The target is a RidA family protein from Pseudomonadota.

Target sequence: MRSMEVDMIRTLETDKAPKPLSAYAQGIEIPPGHRVVHVSGQVGVTLDGQIPADPARQHELAWENALAVLAAAGMDHTHIVDAHCYITERSHLGIYRATRDRFLKGHRPAATLLIVAGLADERLVVEVDLVAAAGAAGPAT

Starting binder: NLREEYERRKRELKEEELREFDEKEREFREELRENRGSGNEEELQAEFDKKLIDFYLKYRKKRQALEREYEAAKEQ

Computed backbone of the complex, before any changes:
């Protein structure tokens, strides 16, 4: 079978559910034939194991780390279909949204944010995991 | 002692921050409700998000000042 066309990843919209008020999609459909990557939860820690005291810096690092893992699969922010973010302080919602928007650069994946009681280390304030997808016809770079 | 007072003041500052955050969020939700169907809800959300950045920076500055007081007192 040589009919190996891959349908486009599709943004879902419906007026039967609330409209998003920020930069995320109501849903994303991954059709058959896509390579799917799951990025494990990344936290705001440096390669040498340091946890910055500034929550804003931890948010940047978590996204940098998550995108670095995604880059190992030859993908970038445009391939993200779902982002799960876990923060420990409601008062950090502003830096959460600003950081997400900066790293997504206008790309609108499905998204979930949770306020959680804590992360694996009490100094951590943010964790990010991602799901990404790309058409199978492209190279894995 | 000095360290115990510092930790207490950090907790008090965090409690103040959270009370102020809840108040701001409640006021914003009321504003969204009053403007339901206006077509401006996304703009209101974006403006609120900018205010939340300023809010975060305000309390970061307060935390930094508290830490500087503590470090100075330790050197006495």
């Amino acid at each position: 079978m040589r009919s190996m066309e891959v349908d486009m990843i599709r943004t879902l919209e419906t007026d039967k559910a609330p409209k998003p008020l920020s930069a995320y999609a109501q849903g994303i459909e991954i059709p058959p034939g896509h390579r799917v990557v799951h990025v494990s939860g990344q936290v705001g820690v440096t390669l040498d194991g340091q946890i910055p005291a500034d929550p804003a810096r931890q948010h940047e690092l978590a996204w940098e780390n998550a995108l670095a893992v995604l880059a190992a699969a030859g993908m970038d922010h445009t391939h993200i279909v779902d982002a799960h973010c876990y923060i420990t302080e409601r008062s950090h919602l502003g830096i959460y949204r600003a950081t997400r928007d900066r790293f997504l650069k206008g790309h609108r994946p499905a998204a979930t944010l949770l306020i959680v009681a804590g992360l694996a280390d009490e100094r951590l304030v943010v964790e990010v995991d991602l799901v990404a997808a790309a058409g199978a016809a492209g190279p894995a770079t | 002692n000095l360290r115990e007072e510092y930790e207490r003041r950090k907790r008090e500052l965090k409690e103040e921050e959270l009370r102020e955050f809840d108040e701001k969020e409640r006021e914003f939700r009321e504003e969204l409700r009053e403007n339901r169907g206006s077509g401006n809800e996304e703009e209101l959300q974006a403006e609120f998000d900018k205010k939340l950045i300023d809010f975060y920076l305000k309390y970061r500055k307060k935390r930094q000042a508290l830490e500087r007081e503590y470090e100075a007192a330790k050197e006495q």

Every effect reported here rests on a computer model's rating of a predicted interface, so neither the structures nor the outcomes are measurements.

Round 1 is K14E+F21Q+D22W, all in the binder's first helix. K14 and D22 form salt bridges with the target's E89 and R90, while F21 rests against its R90, S91 and L93. The predicted effect is strongly negative, and the model cannot place the variant reliably. Putting an acid opposite E89, removing the acid opposite R90 and making a greasy contact polar could each contribute.

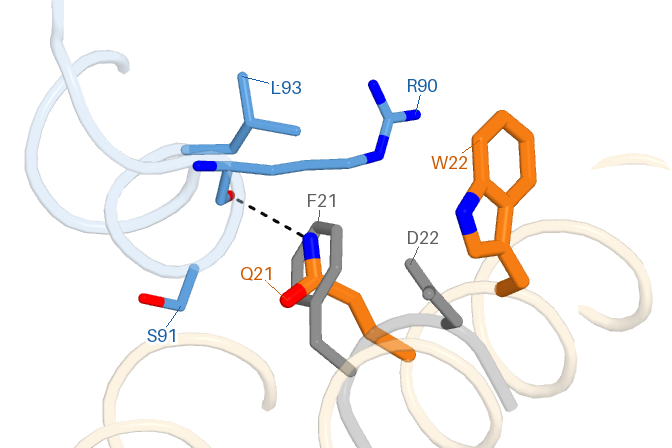
F21Q and D22W near target R90, S91 and L93, with old side chains in gray, new ones in orange and target residues in blue. In every panel, a dashed line is a polar contact in that particular model; only those that persist from model to model count as bonds in the text.

Round 2 tries L57K+R60Y in the second helix. L57 has no regular partner, and R60 pairs with the target's D54. The variant scores below the parent, the best design so far. K57 makes no lasting contact, and Y60 lies against target D54 and P55, but a neutral ring probably cannot make up for the lost charge pair.

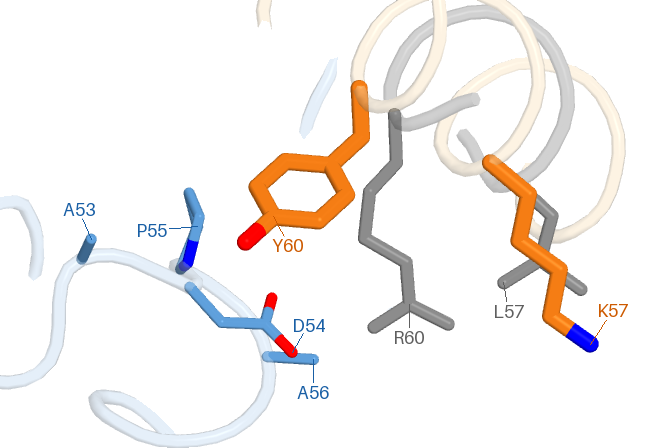
R60Y and L57K with target A53, D54, P55 and A56.

In round 3, L18T+F21Q changes a leucine that only grazes target E89 and S91, along with the phenylalanine covering R90, S91 and L93. This is predicted to be very harmful and leaves the binding position uncertain. F21Q is the likelier cause, since it removes much more contact, though L18T is not tested alone.

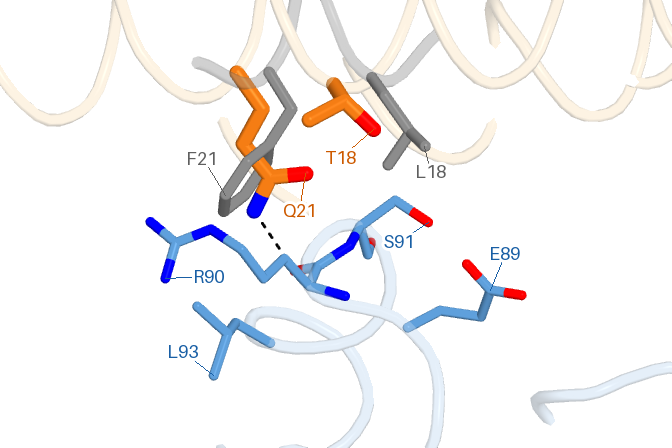
F21Q and L18T beside target E89, R90, S91 and L93.

Round 4 combines F21M+E25K+Y56H. Besides F21, it changes E25, at the fringe of target R90, and Y56, which nestles among target P55, A56, H92 and I95 and hydrogen bonds to D54 and the A56 backbone. It scores far below the parent, with no trustworthy complex. Two large rings are replaced at once, and the new lysine may repel R90.

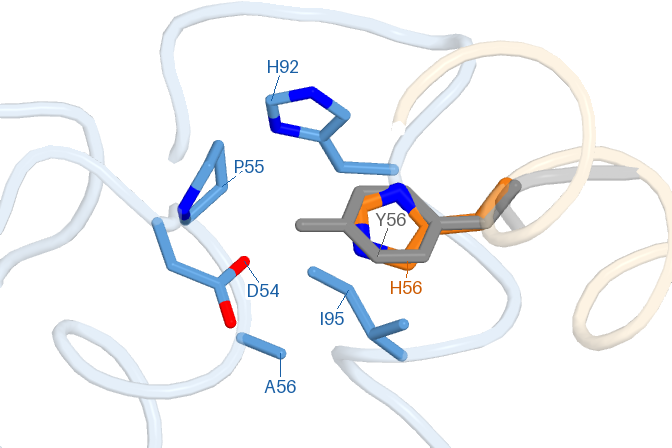
Y56H, overlaid on the parent's pose, with target D54, P55, A56, H92 and I95.

Round 5 brings F21Y+Q45W+I53F. Along with F21, it replaces Q45, which touches the target's L21, and I53, which meets its G94, I95 and A98. The predicted effect is heavily negative, and no dependable arrangement emerges. All three side chains grow, so crowding is a plausible explanation.

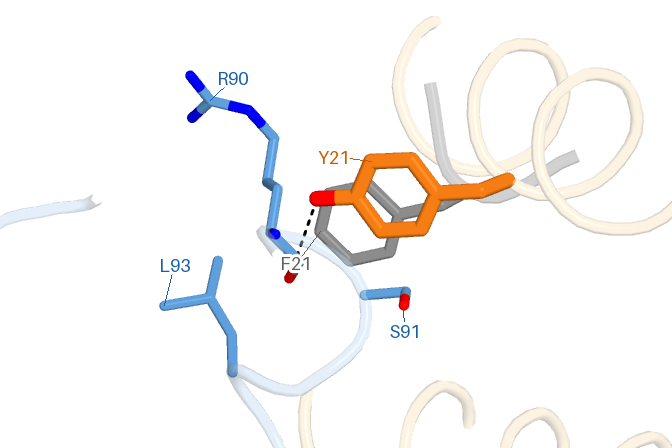
F21Y next to target R90, S91 and L93.

Round 6 is Q45M+F55L+Y56F. Q45 touches target L21, F55 brushes target S91, and Y56 supplies both a ring and hydrogen bonds. The combination is predicted to be helpful and becomes the parent. M45 keeps the L21 contact, L55 has no steady partner, and F56 retains P55, A56, H92 and I95 without the hydrogen bonds. The binder's I53 loses target A98. Methionine may suit a leucine neighbor better than glutamine does, and the tyrosine hydroxyl looks dispensable, but the credit cannot be divided.

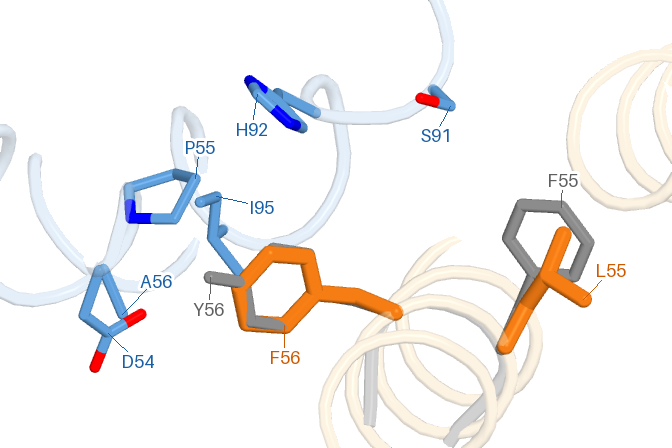
Y56F and F55L with target D54, P55, A56, S91, H92 and I95.

Round 7, F21Q+D49Q+I53N, alters F21 again, plus D49, which forms a salt bridge with target R97, and I53, which sits over target G94. The design falls far below the parent, and its placement is unreliable. Losing a charge pair while making two nonpolar contacts polar probably strips too much from the interface.

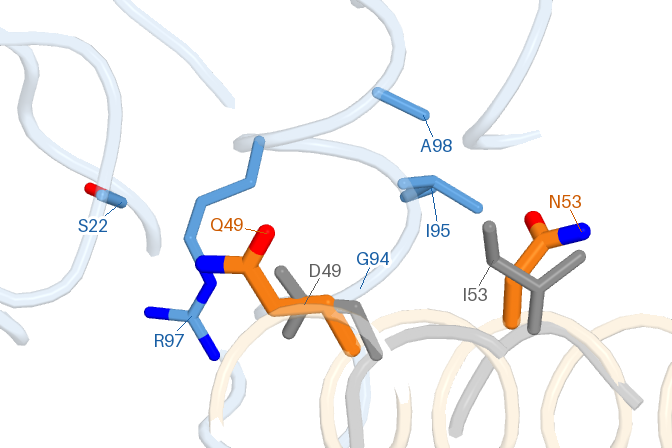
D49Q and I53N, overlaid on the parent's pose, with target S22, G94, I95, R97 and A98.

In round 8, R60Y+R68A replaces the partner of target D54 and an arginine with no regular contact. The predicted effect is negative. Y60 leans on target D54 and P55, A68 stays off the interface, and the binder's D49 picks up target G94. As in round 2, the missing salt bridge is the likely cost.

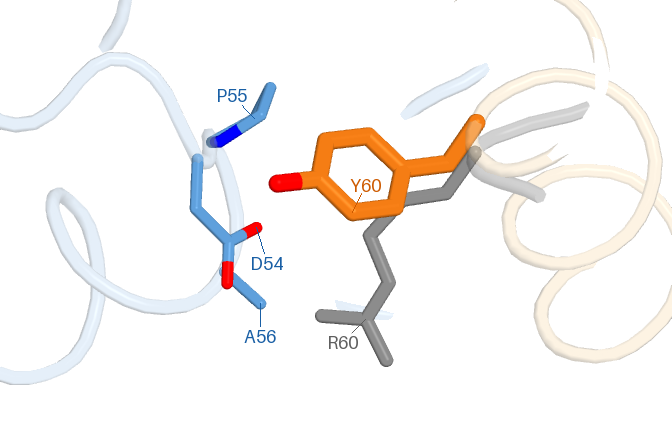
R60Y near target D54, P55 and A56.

Round 9 tests E27A+Y59M, one mutation in each helix, at positions without steady target contacts. It scores above the parent and takes its place. Neither new residue engages the target, and the only added contact is between binder D49 and target G94. That also appeared in round 8, so the contacts do not explain the gain. Alanine's preference for helices could play a part.

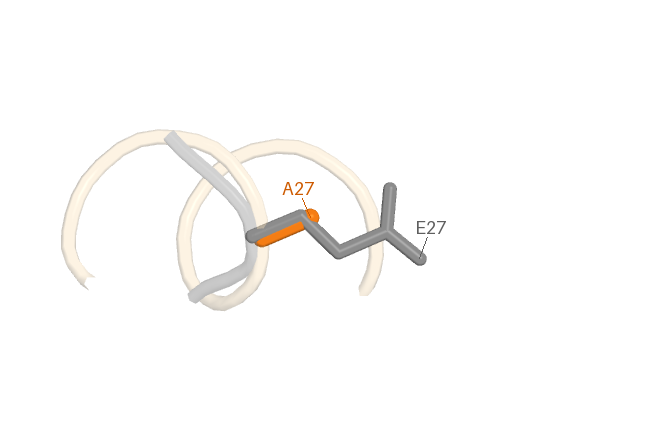
E27A, with no target residue close enough to be drawn.

Round 10 is L52G+F56A+R60Y. L52 covers target L93 and G94, F56 sits among target P55, A56, H92 and I95, and R60 pairs with target D54. The set is predicted to be harmless, scoring about level with the parent, which stays. G52 only skims S91, the alanine at binder position 56 keeps just I95, and Y60 spreads over target A53, D54 and P55. The binder's E17 gains a hydrogen bond to S91, while F21 loses L93. The tyrosine's broader reach may compensate somewhat, but the contacts do not really account for tolerating so much loss.

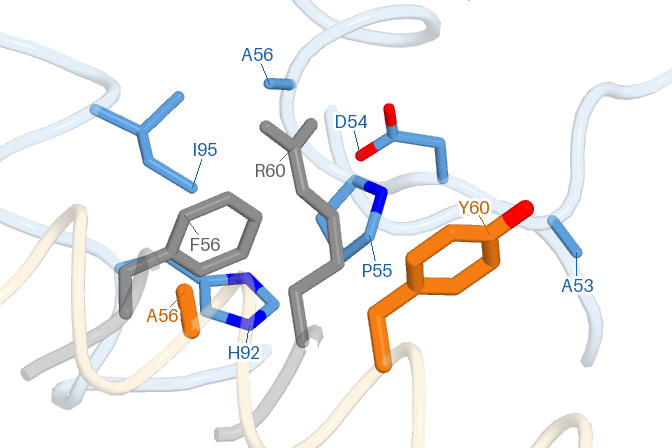
F56A and R60Y with target A53, D54, P55, A56, H92 and I95.

Round 11 pairs A46K+R60Y, changing an alanine without a target partner and the arginine that meets target D54. The result is below the parent. K46 finds no partner either, and Y60 touches D54 and P55. Binder E17 again hydrogen bonds to target S91, which apparently does not offset the lost salt bridge.

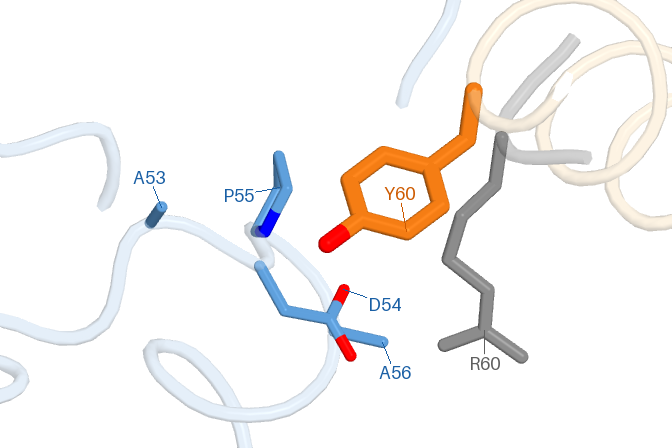
R60Y beside target A53, D54, P55 and A56.

Round 12 repeats L57K+R60Y on the current parent, where L57 still lacks a partner and R60 still pairs with target D54. It is predicted to be harmful. K57 adds no contact and Y60 reaches only D54, consistent with a charge pair being traded for modest packing.

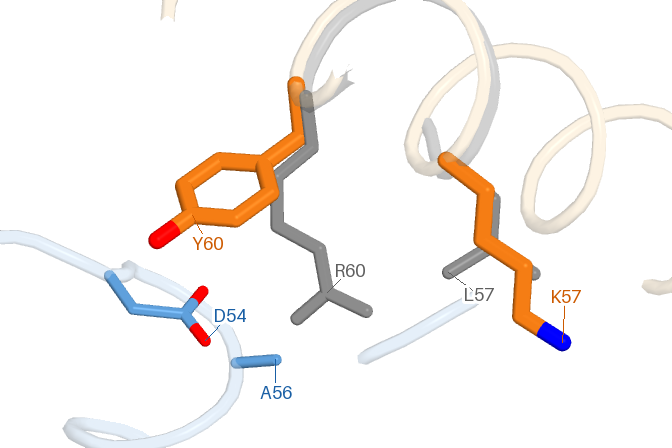
R60Y and L57K with target D54 and A56.

Round 13 introduces L32P+E42D+F56L. L32 lightly touches target L21, E42 rests on L21 and pairs with target R108, and F56 occupies its patch by P55 and H92. The predicted effect is severely negative. P32 and D42 have no steady contacts, and L56 keeps only target P55 and I95. Binder E41 and M45 lose L21 and F21 loses L93, although E17 bonds to S91. Proline may distort the first helix, and aspartate may be too short to reach R108. These seem likelier causes than the smaller residue at 56, given round 10.

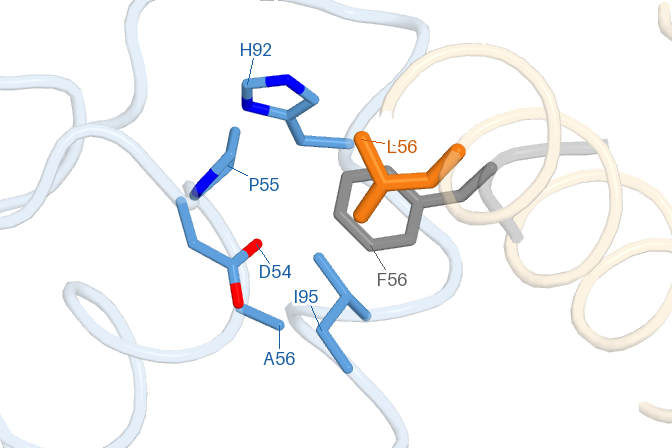
F56L with target D54, P55, A56, H92 and I95.

In round 14, E25D+E42L+R60N changes three residues that form salt bridges with the target's R90, R108 and D54, respectively. The variant lands far below the parent. D25 keeps its bridge, but L42 retains only its contact with target L21, and N60 offers D54 just a hydrogen bond. Binder E41, M45 and D49 also lose target L21, R97 and G94, respectively. Giving up two charge pairs together probably explains much of the drop.

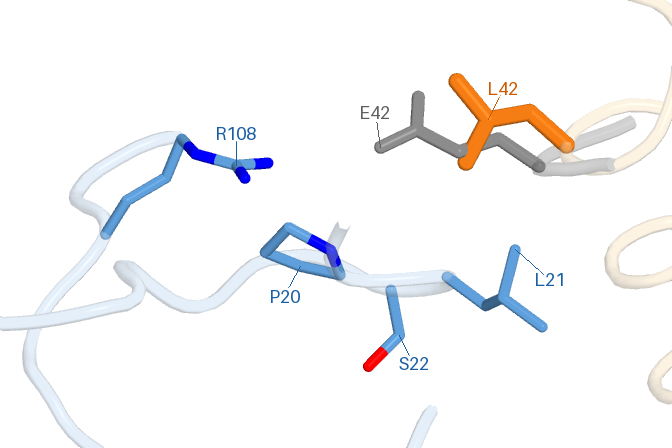
E42L near target P20, L21, S22 and R108.

Round 15 is K51E+R60Y, where K51 has no regular contact and R60 pairs with target D54. It is predicted to be very harmful. E51 gains no partner, and Y60 touches D54 alone. The contacts do not show why this costs more than round 12, though the charge reversal might unsettle the binder itself.

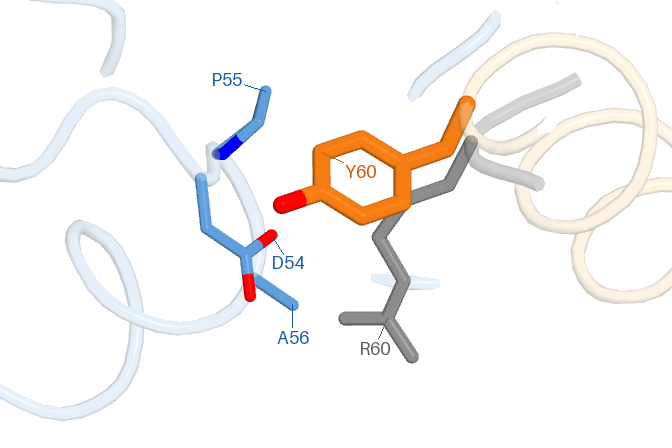
R60Y with target D54, P55 and A56.

Round 16 tries E17K+L52N+F56Y. E17 lies against target S91, L52 against target L93 and G94, and F56 in its usual patch. The design scores far below the parent. K17 pairs with target E89, but binder K14 loses that bridge. N52 scarcely reaches G94, and Y56 recovers its original hydrogen bonds. Binder F21 loses L93, and binder R29 comes close to the like-charged target R90. Rearranged charges and a polar residue beside L93 are plausible causes.

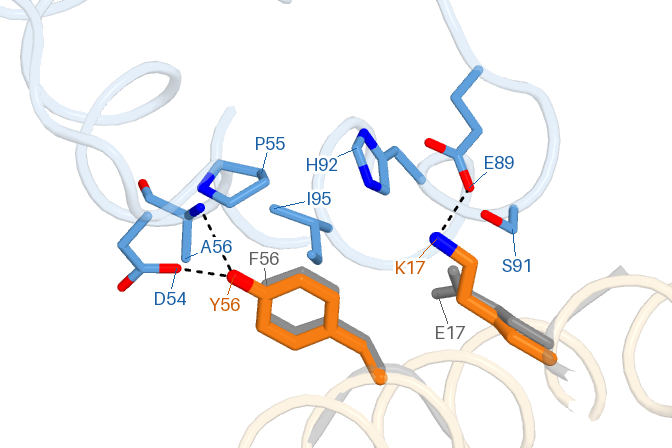
F56Y and E17K with target D54, P55, A56, E89, S91, H92 and I95.

Round 17, R60Y+E75A, replaces the partner of target D54 and a glutamate near the binder's end with no target contact. The predicted effect is negative. Y60 touches D54 and P55, A75 engages nothing, and binder E25 loses target R90. Two fewer salt bridges would fit the decline.

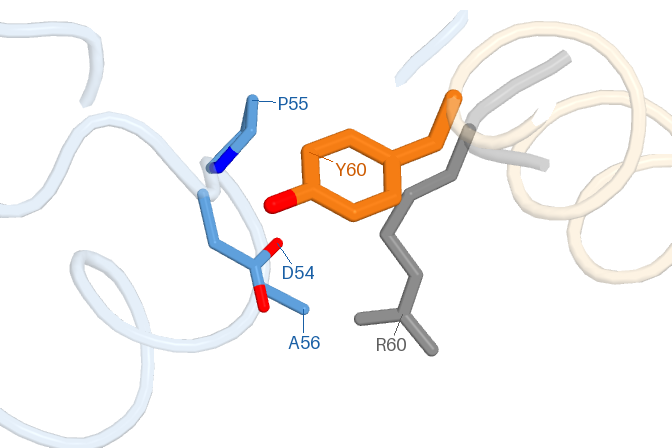
R60Y alongside target D54, P55 and A56.

Round 18 is D22L+R60Y, changing the partners of target R90 and D54. This is predicted to be highly harmful. Neither new side chain holds a contact, and binder E25 also lets go of R90. Leaving R90 without either acid probably compounds the loss at D54.

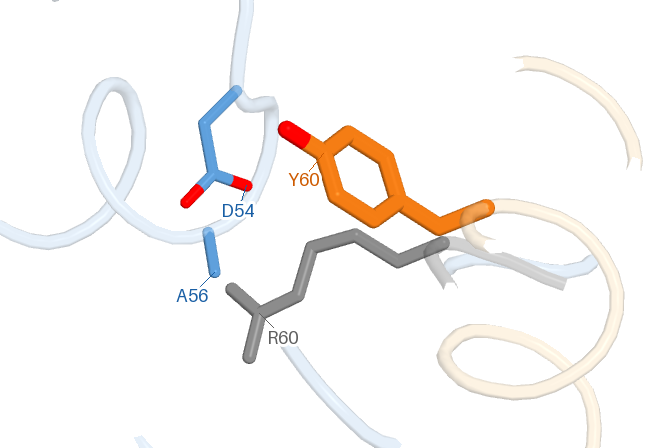
R60Y with target D54 and A56.

The best design overall comes from round 9 and carries E27A+Q45M+F55L+Y56F+Y59M. It scores far above the start, with a confidently predicted interface.

Final binder: NLREEYERRKRELKEEELREFDEKERAFREELRENRGSGNEEELMAEFDKKLIDLFLKMRKKRQALEREYEAAKEQ

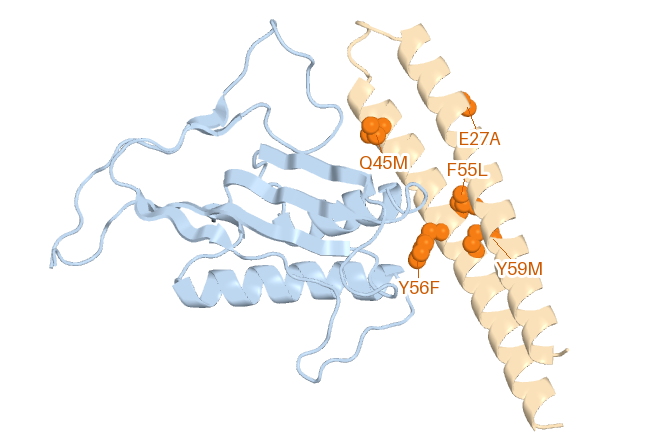
The whole final complex, with the target in pale blue, the binder in pale orange and side chains that differ from the start as orange spheres.

For this target, the predictions favor a nonpolar center bordered by matched charges. In the center, binder F21 covers target R90, S91 and L93, while L52 and I53 lie over target G94. M45 meets target L21 and R97, and F56 sits among target P55, A56, H92 and I95. Every variant replacing F21 fares much worse, although all carry other mutations too. Positions 52 and 56 tolerate small residues in one combination, so bulk there is less clearly required.

Around the edge, the favored binder has K14 opposite target E89, acids at 22 and 25 opposite R90, a long acid at 42 for R108, D49 for R97 and R60 for D54. Tyrosine at 60 never improves on the parent and breaks even only alongside L52G+F56A. The predictions argue against removing or reversing these charges, making the center polar, enlarging several central residues together or putting proline at 32. Positions without target contacts, such as 27 and 59, are also worth varying.